Interviewer: The target is a bacterial pyridoxamine 5'-phosphate oxidase N-terminal domain-containing protein: MKRHGWPWRGTIGGMPEMTATEADQFLRETRIAKIAYLHEGGAPTIVPVWFEWDGEVARVFTSRTSPKAHRIAADPRVALTVEEPVGVHERWVTIEGTAAISETGTVELLARLARRYYDPVRAEQAIASWTVKPEMWVTLTITPSRIRSSK

The starting design is a 73-residue minibinder: HEKRREDAYKEAIEIVERASAKADKAASDDDYDAIMNQGFREFAVVIARLRATGDPLDNEGAIDLAGRLDHLI

Predicted starting complex, target first:
């Protein structure tokens, strides 16, 4: 018997990918992200970060001198992933793309992120403390080349 | 307790500034990372000392420094 189609027609039994709308919503939820970047020679490194998603790009702040900023300046290839916690049905979204480094809007970004990830009192304390020297912070803007997911 | 928190903040910031100045002269990415990671460990020691006092205000300061460290790494 001839096979005319690829089993891609939903017969594989794997976890389905999210629609674009579902992935957008998942990326807008407050979760700890993990960002992967490359060391010299191509070895991967992953660290946890706060992030925001605006529908087109992800943004992270970090120190200008952090290892992640240092390496990304030399090799901008990154991946960023978010997932459900242990004990929840396993959903995740991964952005593969490139990160650009800039100083523009970084204080505003770190303030939005502090208010998103901390309770209000902690957020305002952190913002005040962290912006005593605002020039130490940079924005990593991640432009997707591919978004992958599972639901 | 406020004095201890202010001294801890100053110490932690100076640790990172010294590490950054040294790392800026590093000959390789591995050396850069080693220098910065040593600075982060010293920063973490400051956090631990502040927590160890048992004072609630010192603990709030330690939590704030830990949050800062999370974004430096």
């Amino acid at each position: 018997m001839k096979r005319h189609g690829w089993p891609w027609r939903g017969t594989i039994g794997g976890m389905p990918e999210m629609t674009a709308t579902e992935a957008d919503q998942f990326l807008r939820e407050t979760r700890i992200a993990k960002i992967a970047y490359l060391h010299e020679g191509g070895a991967p490194t992953i660290v946890p970060v706060w992030f925001e998603w605006d529908g087109e790009v992800a943004r992270v702040f970090t120190s200008r001198t952090s290892p992640k900023a240092h390496r990304i300046a030399a090799d901008p290839r990154v991946a960023l992933t978010v997932e459900e916690p242990v004990g929840v049905h396993e959903r995740w979204v991964t952005i593969e793309g490139t990160a650009a480094i800039s100083e523009t809007g970084t204080v505003e970004l770190l303030a939005r992120l502090a208010r998103r990830y901390y309770d209000p009192v902690r957020a305002e304390q952190a913002i005040a403390s962290w912006t005593v020297k605002p020039e130490m912070w940079v924005t990593l803007t991640i432009t997707p080349s591919r978004i992958r997911s599972s639901k | 307790h406020e004095k201890r928190r202010e001294d801890a903040y100053k110490e932690a910031i100076e640790i990172v500034e010294r590490a950054s100045a040294k790392a800026d002269k590093a000959a390789s990415d591995d050396d850069y990372d080693a220098i910065m990671n040593q600075g982060f460990r010293e920063f973490a020691v400051v956090i631990a000392r502040l927590r160890a006092t048992g004072d609630p205000l010192d603990n709030e300061g330690a939590i704030d420094l830990a949050g800062r460290l999370d974004h430096l790494i």

How does it sit?

Designer: All three helices touch the target. On the first, Glu17 forms a salt bridge with target Lys133 and Ser20 hydrogen-bonds to target Thr65. The second lies against target Pro67, His70 and Arg71. The third sets His71 among the target's aromatic Trp50, Phe61, Trp130 and Trp137. All structures and binding outcomes here are predictions, unsupported by experiment.

Interviewer: Each candidate is built on the incumbent, the best design so far. Binder Tyr32, in helix 2, hydrogen-bonds to the backbone of target Thr65 and rests against target His70. Is Tyr32Leu predicted to weaken or strengthen the association?

Designer: It weakens it greatly in the prediction, leaving no reliable pose. Leucine probably lacks the reach and the hydroxyl needed here.

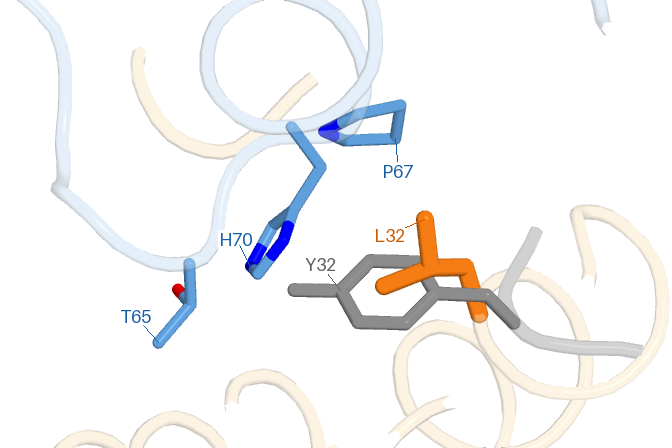
Tyr32Leu near target Thr65, Pro67 and His70, with the old side chain gray, the new one orange and target residues blue. The close-ups each come from a single predicted structure, whose polar contacts are dashed; the text counts only contacts that most of the models share.

Interviewer: Binder Asp70, in helix 3, has no consistent target contact. With Asp70Trp, does the modelled binder hold on any differently?

Designer: Yes, it is predicted to hold on far better, and becomes the incumbent. The indole lies against target Ile32, Pro48, Val49 and Trp50, probably burying a nonpolar patch that aspartate leaves unused.

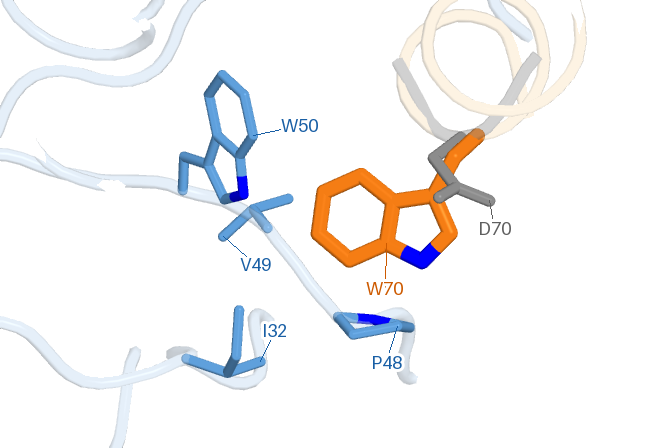
Asp70Trp with target Ile32, Pro48, Val49 and Trp50.

Interviewer: In the same helix, Arg68 touches target Trp130 and Trp137 and hydrogen-bonds to the target's Ser129 backbone. Is Arg68Phe expected to bind more tightly than the incumbent?

Designer: Yes, predicted binding is tighter, so it is carried forward. Phenylalanine keeps both tryptophans and adds target Met136, suggesting that nonpolar packing outweighs the lost hydrogen bond.

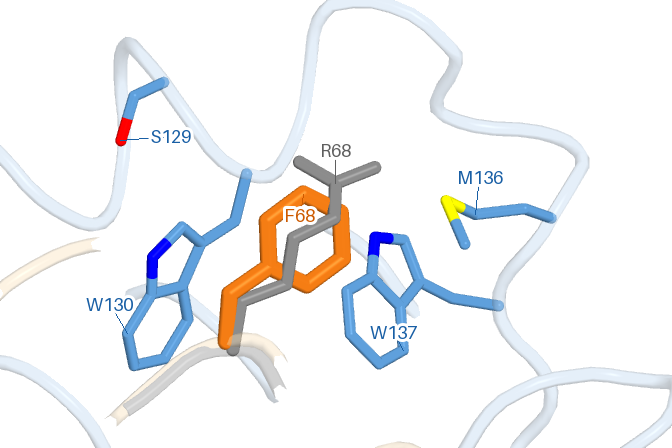
Arg68Phe with target Ser129, Trp130, Met136 and Trp137.

Interviewer: Binder Asp64, also in helix 3, hydrogen-bonds to target Ser129 and Trp130. Does Asp64Ile weaken or strengthen the computed association?

Designer: Neither, so the incumbent stays. Isoleucine contacts target Arg122, Gln125, Ala126 and Trp130 and keeps a backbone hydrogen bond to that tryptophan. Packing seems to offset the lost side-chain bonds.

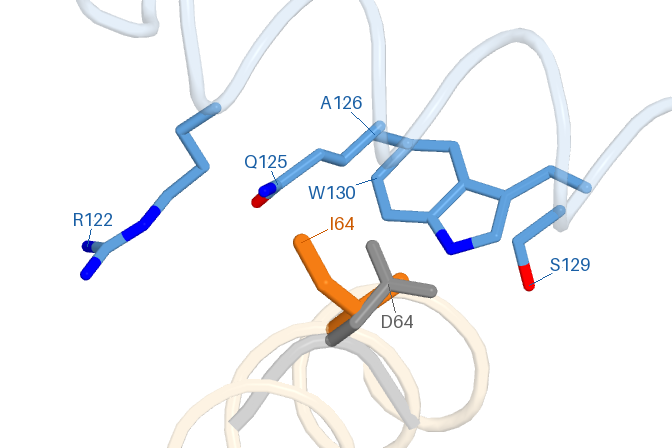
Asp64Ile with target Arg122, Gln125, Ala126, Ser129 and Trp130.

Interviewer: Tyr32Glu replaces the tyrosine at target Thr65 and His70, and His71Gln the histidine in the target's aromatic cluster. Together, do they change the predicted hold?

Designer: Yes, the modelled binder loses much of its hold. Glutamate bonds with target His70 and Arg71, but binder positions 32 and 20 both lose their hydrogen bonds to target Thr65. Glutamine keeps histidine's partners, though without a ring. Either mutation could be responsible.

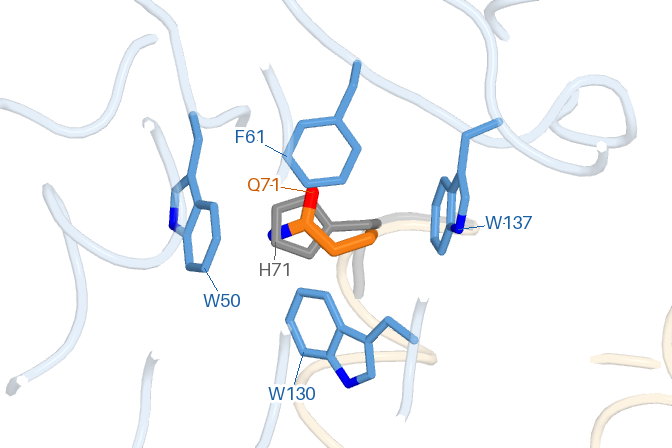
His71Gln with target Trp50, Phe61, Trp130 and Trp137.

Interviewer: Binder Asp29, in helix 2, forms a salt bridge with target Arg71 and bonds to the backbone of target Glu40, despite their like charges. Is Asp29Tyr predicted to bind more tightly?

Designer: No, computed binding is weaker. Tyrosine lies against target Glu40, His70 and Arg71, but losing the salt bridge may cost more than relieving the repulsion gains.

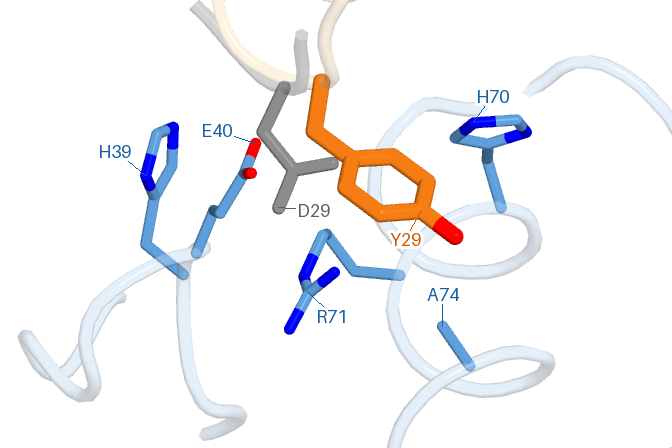
Asp29Tyr with target Glu40, His70 and Arg71.

Interviewer: Binder Tyr9, in helix 1, leans on target Ser129. Does Tyr9Asn weaken or strengthen the modelled association?

Designer: It does neither, and is set aside. Asparagine bonds to that serine's backbone and binder Ile13 reaches target Val132, perhaps just compensating for the missing ring.

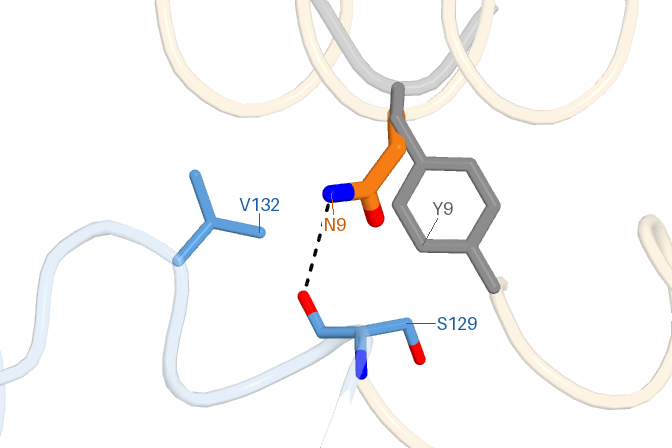
Tyr9Asn with target Ser129 and Val132.

Interviewer: In the incumbent, Trp70 covers target Pro48, Val49 and Trp50. If we swap in Trp70Phe, does the predicted hold differ?

Designer: Not really, so tryptophan stays. Phenylalanine covers the same residues, suggesting that a smaller aromatic ring suffices.

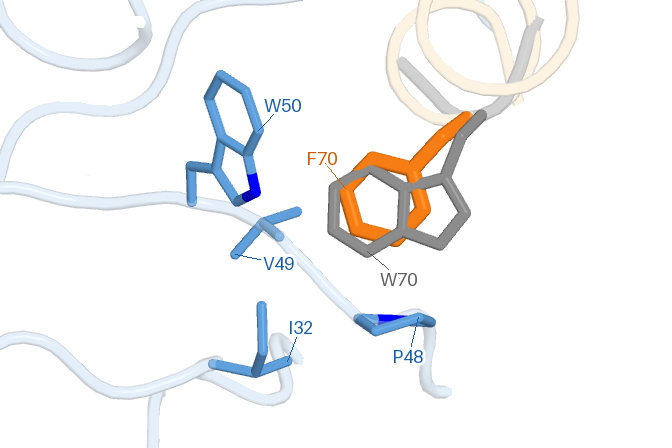
Trp70Phe with target Ile32, Pro48, Val49 and Trp50.

Interviewer: Asp64His replaces the aspartate bonded to target Ser129 and Trp130. Is it expected to bind more tightly?

Designer: No, predicted binding is weaker. Histidine engages target Arg122 and Gln125 instead, and losing target Trp130 is the likely cost.

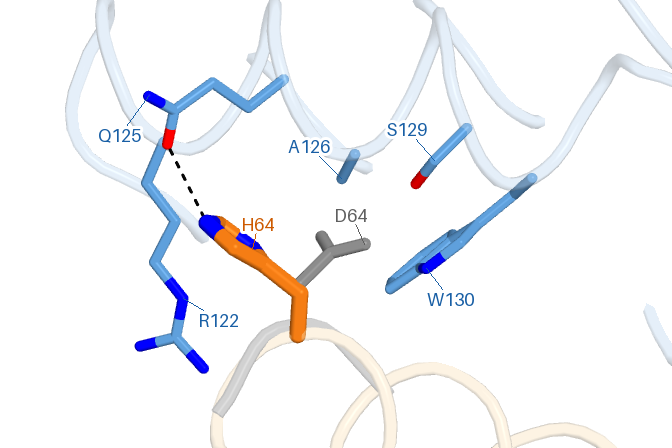
Asp64His with target Arg122, Gln125, Ser129 and Trp130.

Interviewer: Binder Leu72, ending helix 3, touches target Trp137, and its backbone bonds to target Ser66. Does Leu72Ile weaken or strengthen the predicted association?

Designer: Neither, and leucine remains. Isoleucine preserves both contacts and adds target Ser63, so a similar aliphatic side chain apparently serves equally well.

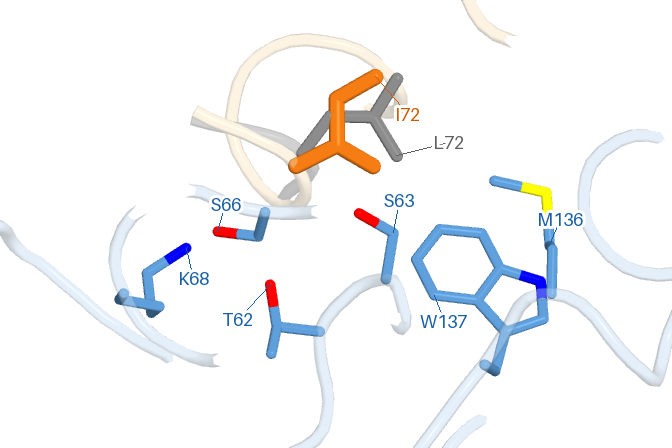
Leu72Ile with target Ser63, Ser66 and Trp137.

Interviewer: Phe68Met and Leu72Trp together replace two residues touching target Trp137, the phenylalanine also meeting target Trp130 and Met136. Does the modelled hold change?

Designer: Yes, it is predicted to loosen. Methionine keeps phenylalanine's partners, while the new tryptophan leaves target Trp137 for Ser63 and Thr65. It may be too bulky, but neither mutation is tested alone.

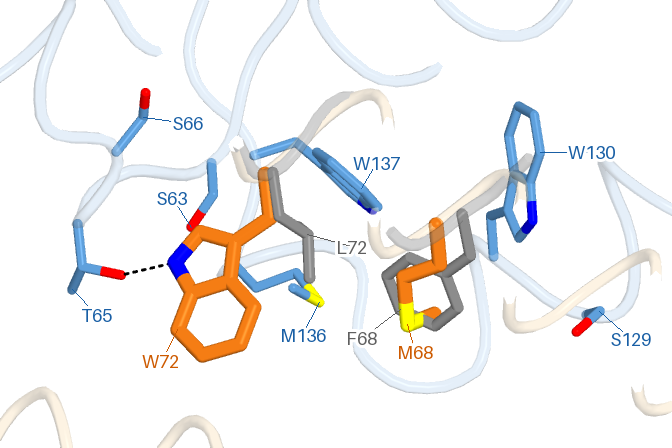
Phe68Met and Leu72Trp with target Ser63, Thr65, Trp130, Met136 and Trp137.

Interviewer: Leu72Pro changes the same leucine, beside target Trp137 and Ser66. Is computed binding tighter than the incumbent's?

Designer: No, it is predicted to be far weaker, with no trustworthy placement to read contacts from. Proline lacks an amide hydrogen and restricts the backbone, so it may distort the helix end.

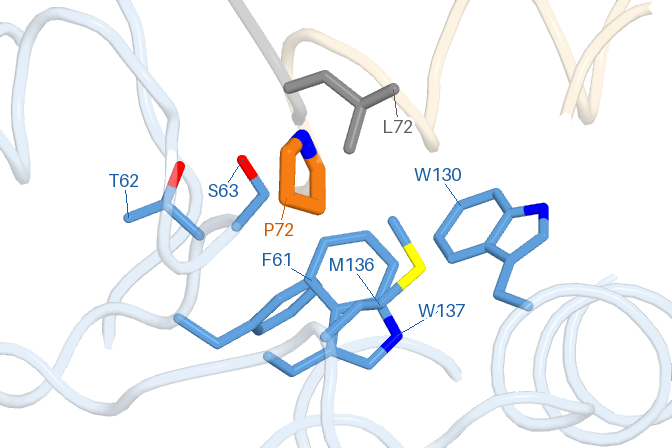
Leu72Pro laid onto the earlier design's pose, with target Phe61, Thr62, Ser63 and Trp137.

Interviewer: Asp64Asn removes the charge facing target Ser129 and Trp130. Does the modelled association weaken or strengthen?

Designer: It does neither, leaving the incumbent in place. Asparagine keeps the hydrogen bonds to both and touches target Gln125, so the negative charge seems dispensable.

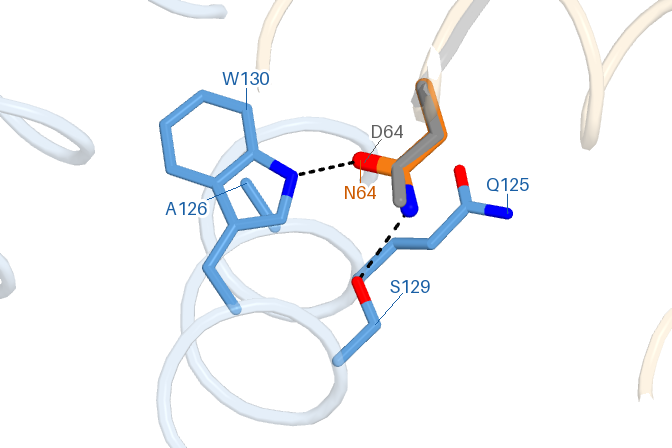
Asp64Asn with target Gln125, Ser129 and Trp130.

Interviewer: Asp64Lys reverses the charge facing those same partners. Is the binder expected to hold on any differently?

Designer: Yes, it loses hold in the prediction. Lysine bonds only to target Gln125. As with histidine, giving up target Trp130 is a plausible cause.

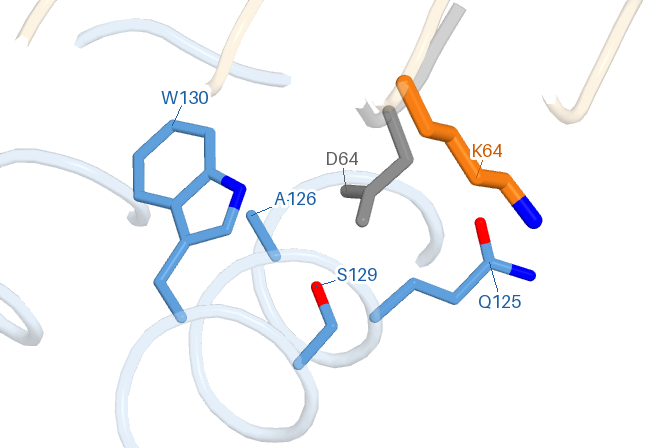
Asp64Lys with target Gln125, Ser129 and Trp130.

Interviewer: Binder Phe68 sits against target Trp130, Met136 and Trp137. Is Phe68Val predicted to bind more tightly?

Designer: No, modelled binding is weaker. Valine touches both tryptophans but misses the methionine, and is probably too short to fill the space.

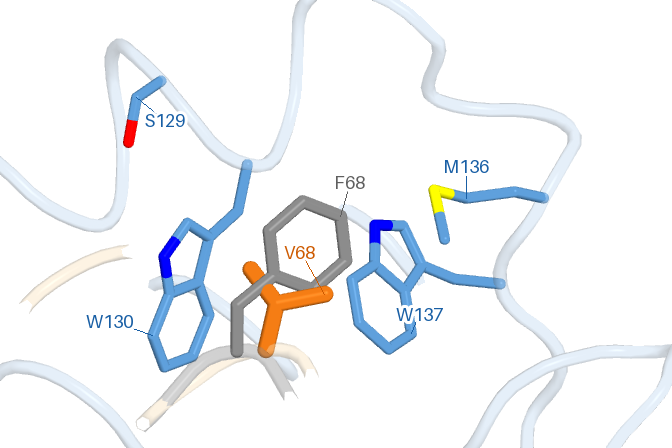
Phe68Val with target Trp130, Met136 and Trp137.

Interviewer: Binder Asp33, in helix 2, hydrogen-bonds to target His39. Does Asp33Thr weaken or strengthen the computed association?

Designer: Neither, so aspartate stays. Threonine trades that bond for contact with target Pro67, apparently an even exchange.

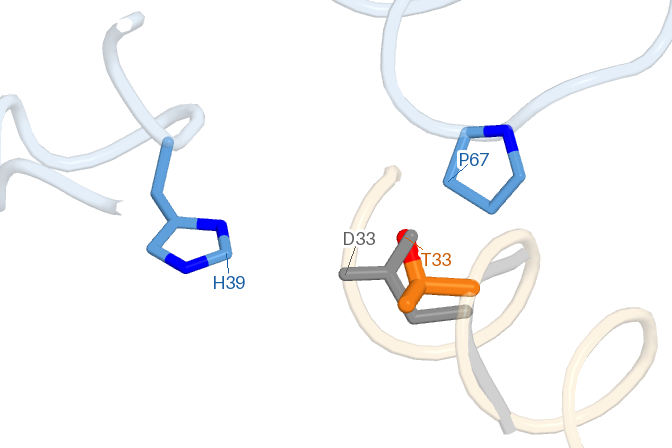
Asp33Thr with target His39 and Pro67.

Interviewer: The binder's terminal Ile73 bonds through its backbone to target Ser66. Does Ile73Val alter the predicted hold?

Designer: Not really, and it is not kept. Valine only grazes target Ser66, Pro67 and Lys68, suggesting that this side chain contributes little.

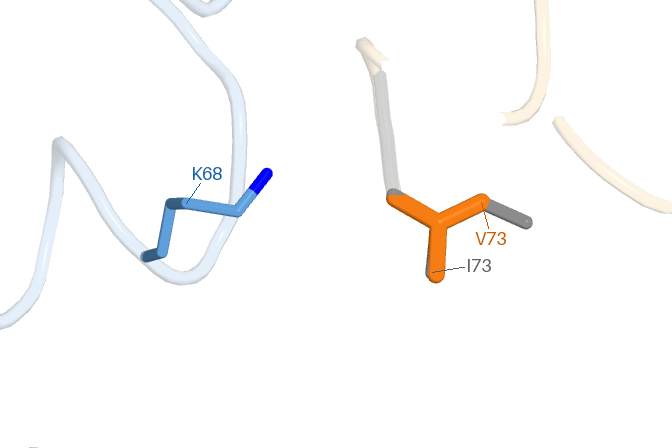
Ile73Val with target Lys68.

Interviewer: Leu72Glu replaces the leucine resting on target Trp137. Is it expected to bind more tightly?

Designer: No, predicted binding is weaker. Glutamate hydrogen-bonds to target Ser63 and Thr65 but leaves the tryptophan, while binder Ser20 and Tyr32 lose their bonds to that threonine. The new polar contacts seem a poor replacement.

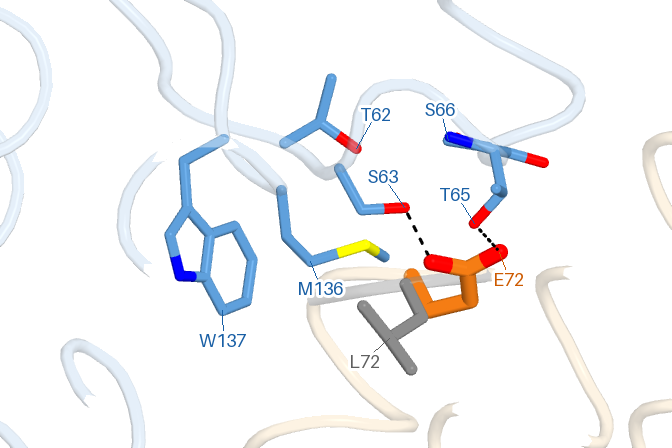
Leu72Glu with target Ser63, Thr65, Ser66 and Trp137.

Interviewer: Tyr9Asn and Asp64Ile together replace the tyrosine touching target Ser129 and the aspartate bonded to target Ser129 and Trp130. Does the pair weaken or strengthen the modelled association?

Designer: It strengthens it in the prediction and becomes the incumbent, although each mutation alone is neutral. Binder Asn9 bonds to both backbone and side chain of target Ser129, while binder Ile64 lies against target Arg122, Gln125, Ala126 and Trp130. Possibly asparagine takes over the serine that aspartate releases, making isoleucine's packing a net gain.

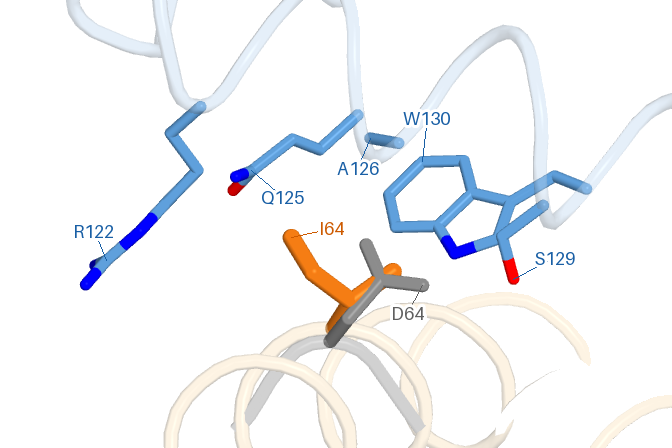
Asp64Ile with target Arg122, Gln125, Ala126, Ser129 and Trp130.

Interviewer: Which candidate is best overall?

Designer: The one carrying Tyr9Asn, Asp64Ile, Arg68Phe and Asp70Trp, which has a confidently modelled interface and is predicted to bind far better than the start: HEKRREDANKEAIEIVERASAKADKAASDDDYDAIMNQGFREFAVVIARLRATGDPLDNEGAIILAGFLWHLI

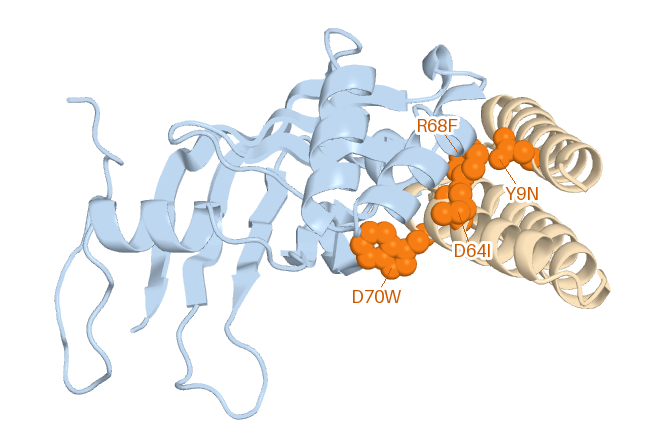
The final complex, with the target pale blue, the binder pale orange and side chains that differ from the start as orange spheres.

Interviewer: What does this target want from a binder?

Designer: The predictions favor nonpolar packing along binder helix 3. That means an aromatic ring at 70 over target Pro48, Val49 and Trp50, phenylalanine at 68 spanning target Trp130, Met136 and Trp137, and leucine or isoleucine at 72. Binder position 64 should keep contact with target Trp130, preferably as isoleucine paired with asparagine at binder position 9. Binder His71 occupies the aromatic cluster, though its own contribution is never isolated.

On helix 2, they favor Tyr32 bonding to the target's Thr65 backbone and Asp29 pairing with target Arg71, while binder positions 33 and 73 appear more forgiving. They disfavor leucine at binder position 32, tyrosine at 29, histidine or lysine at 64, a short side chain at 68, and glutamate or especially proline at 72.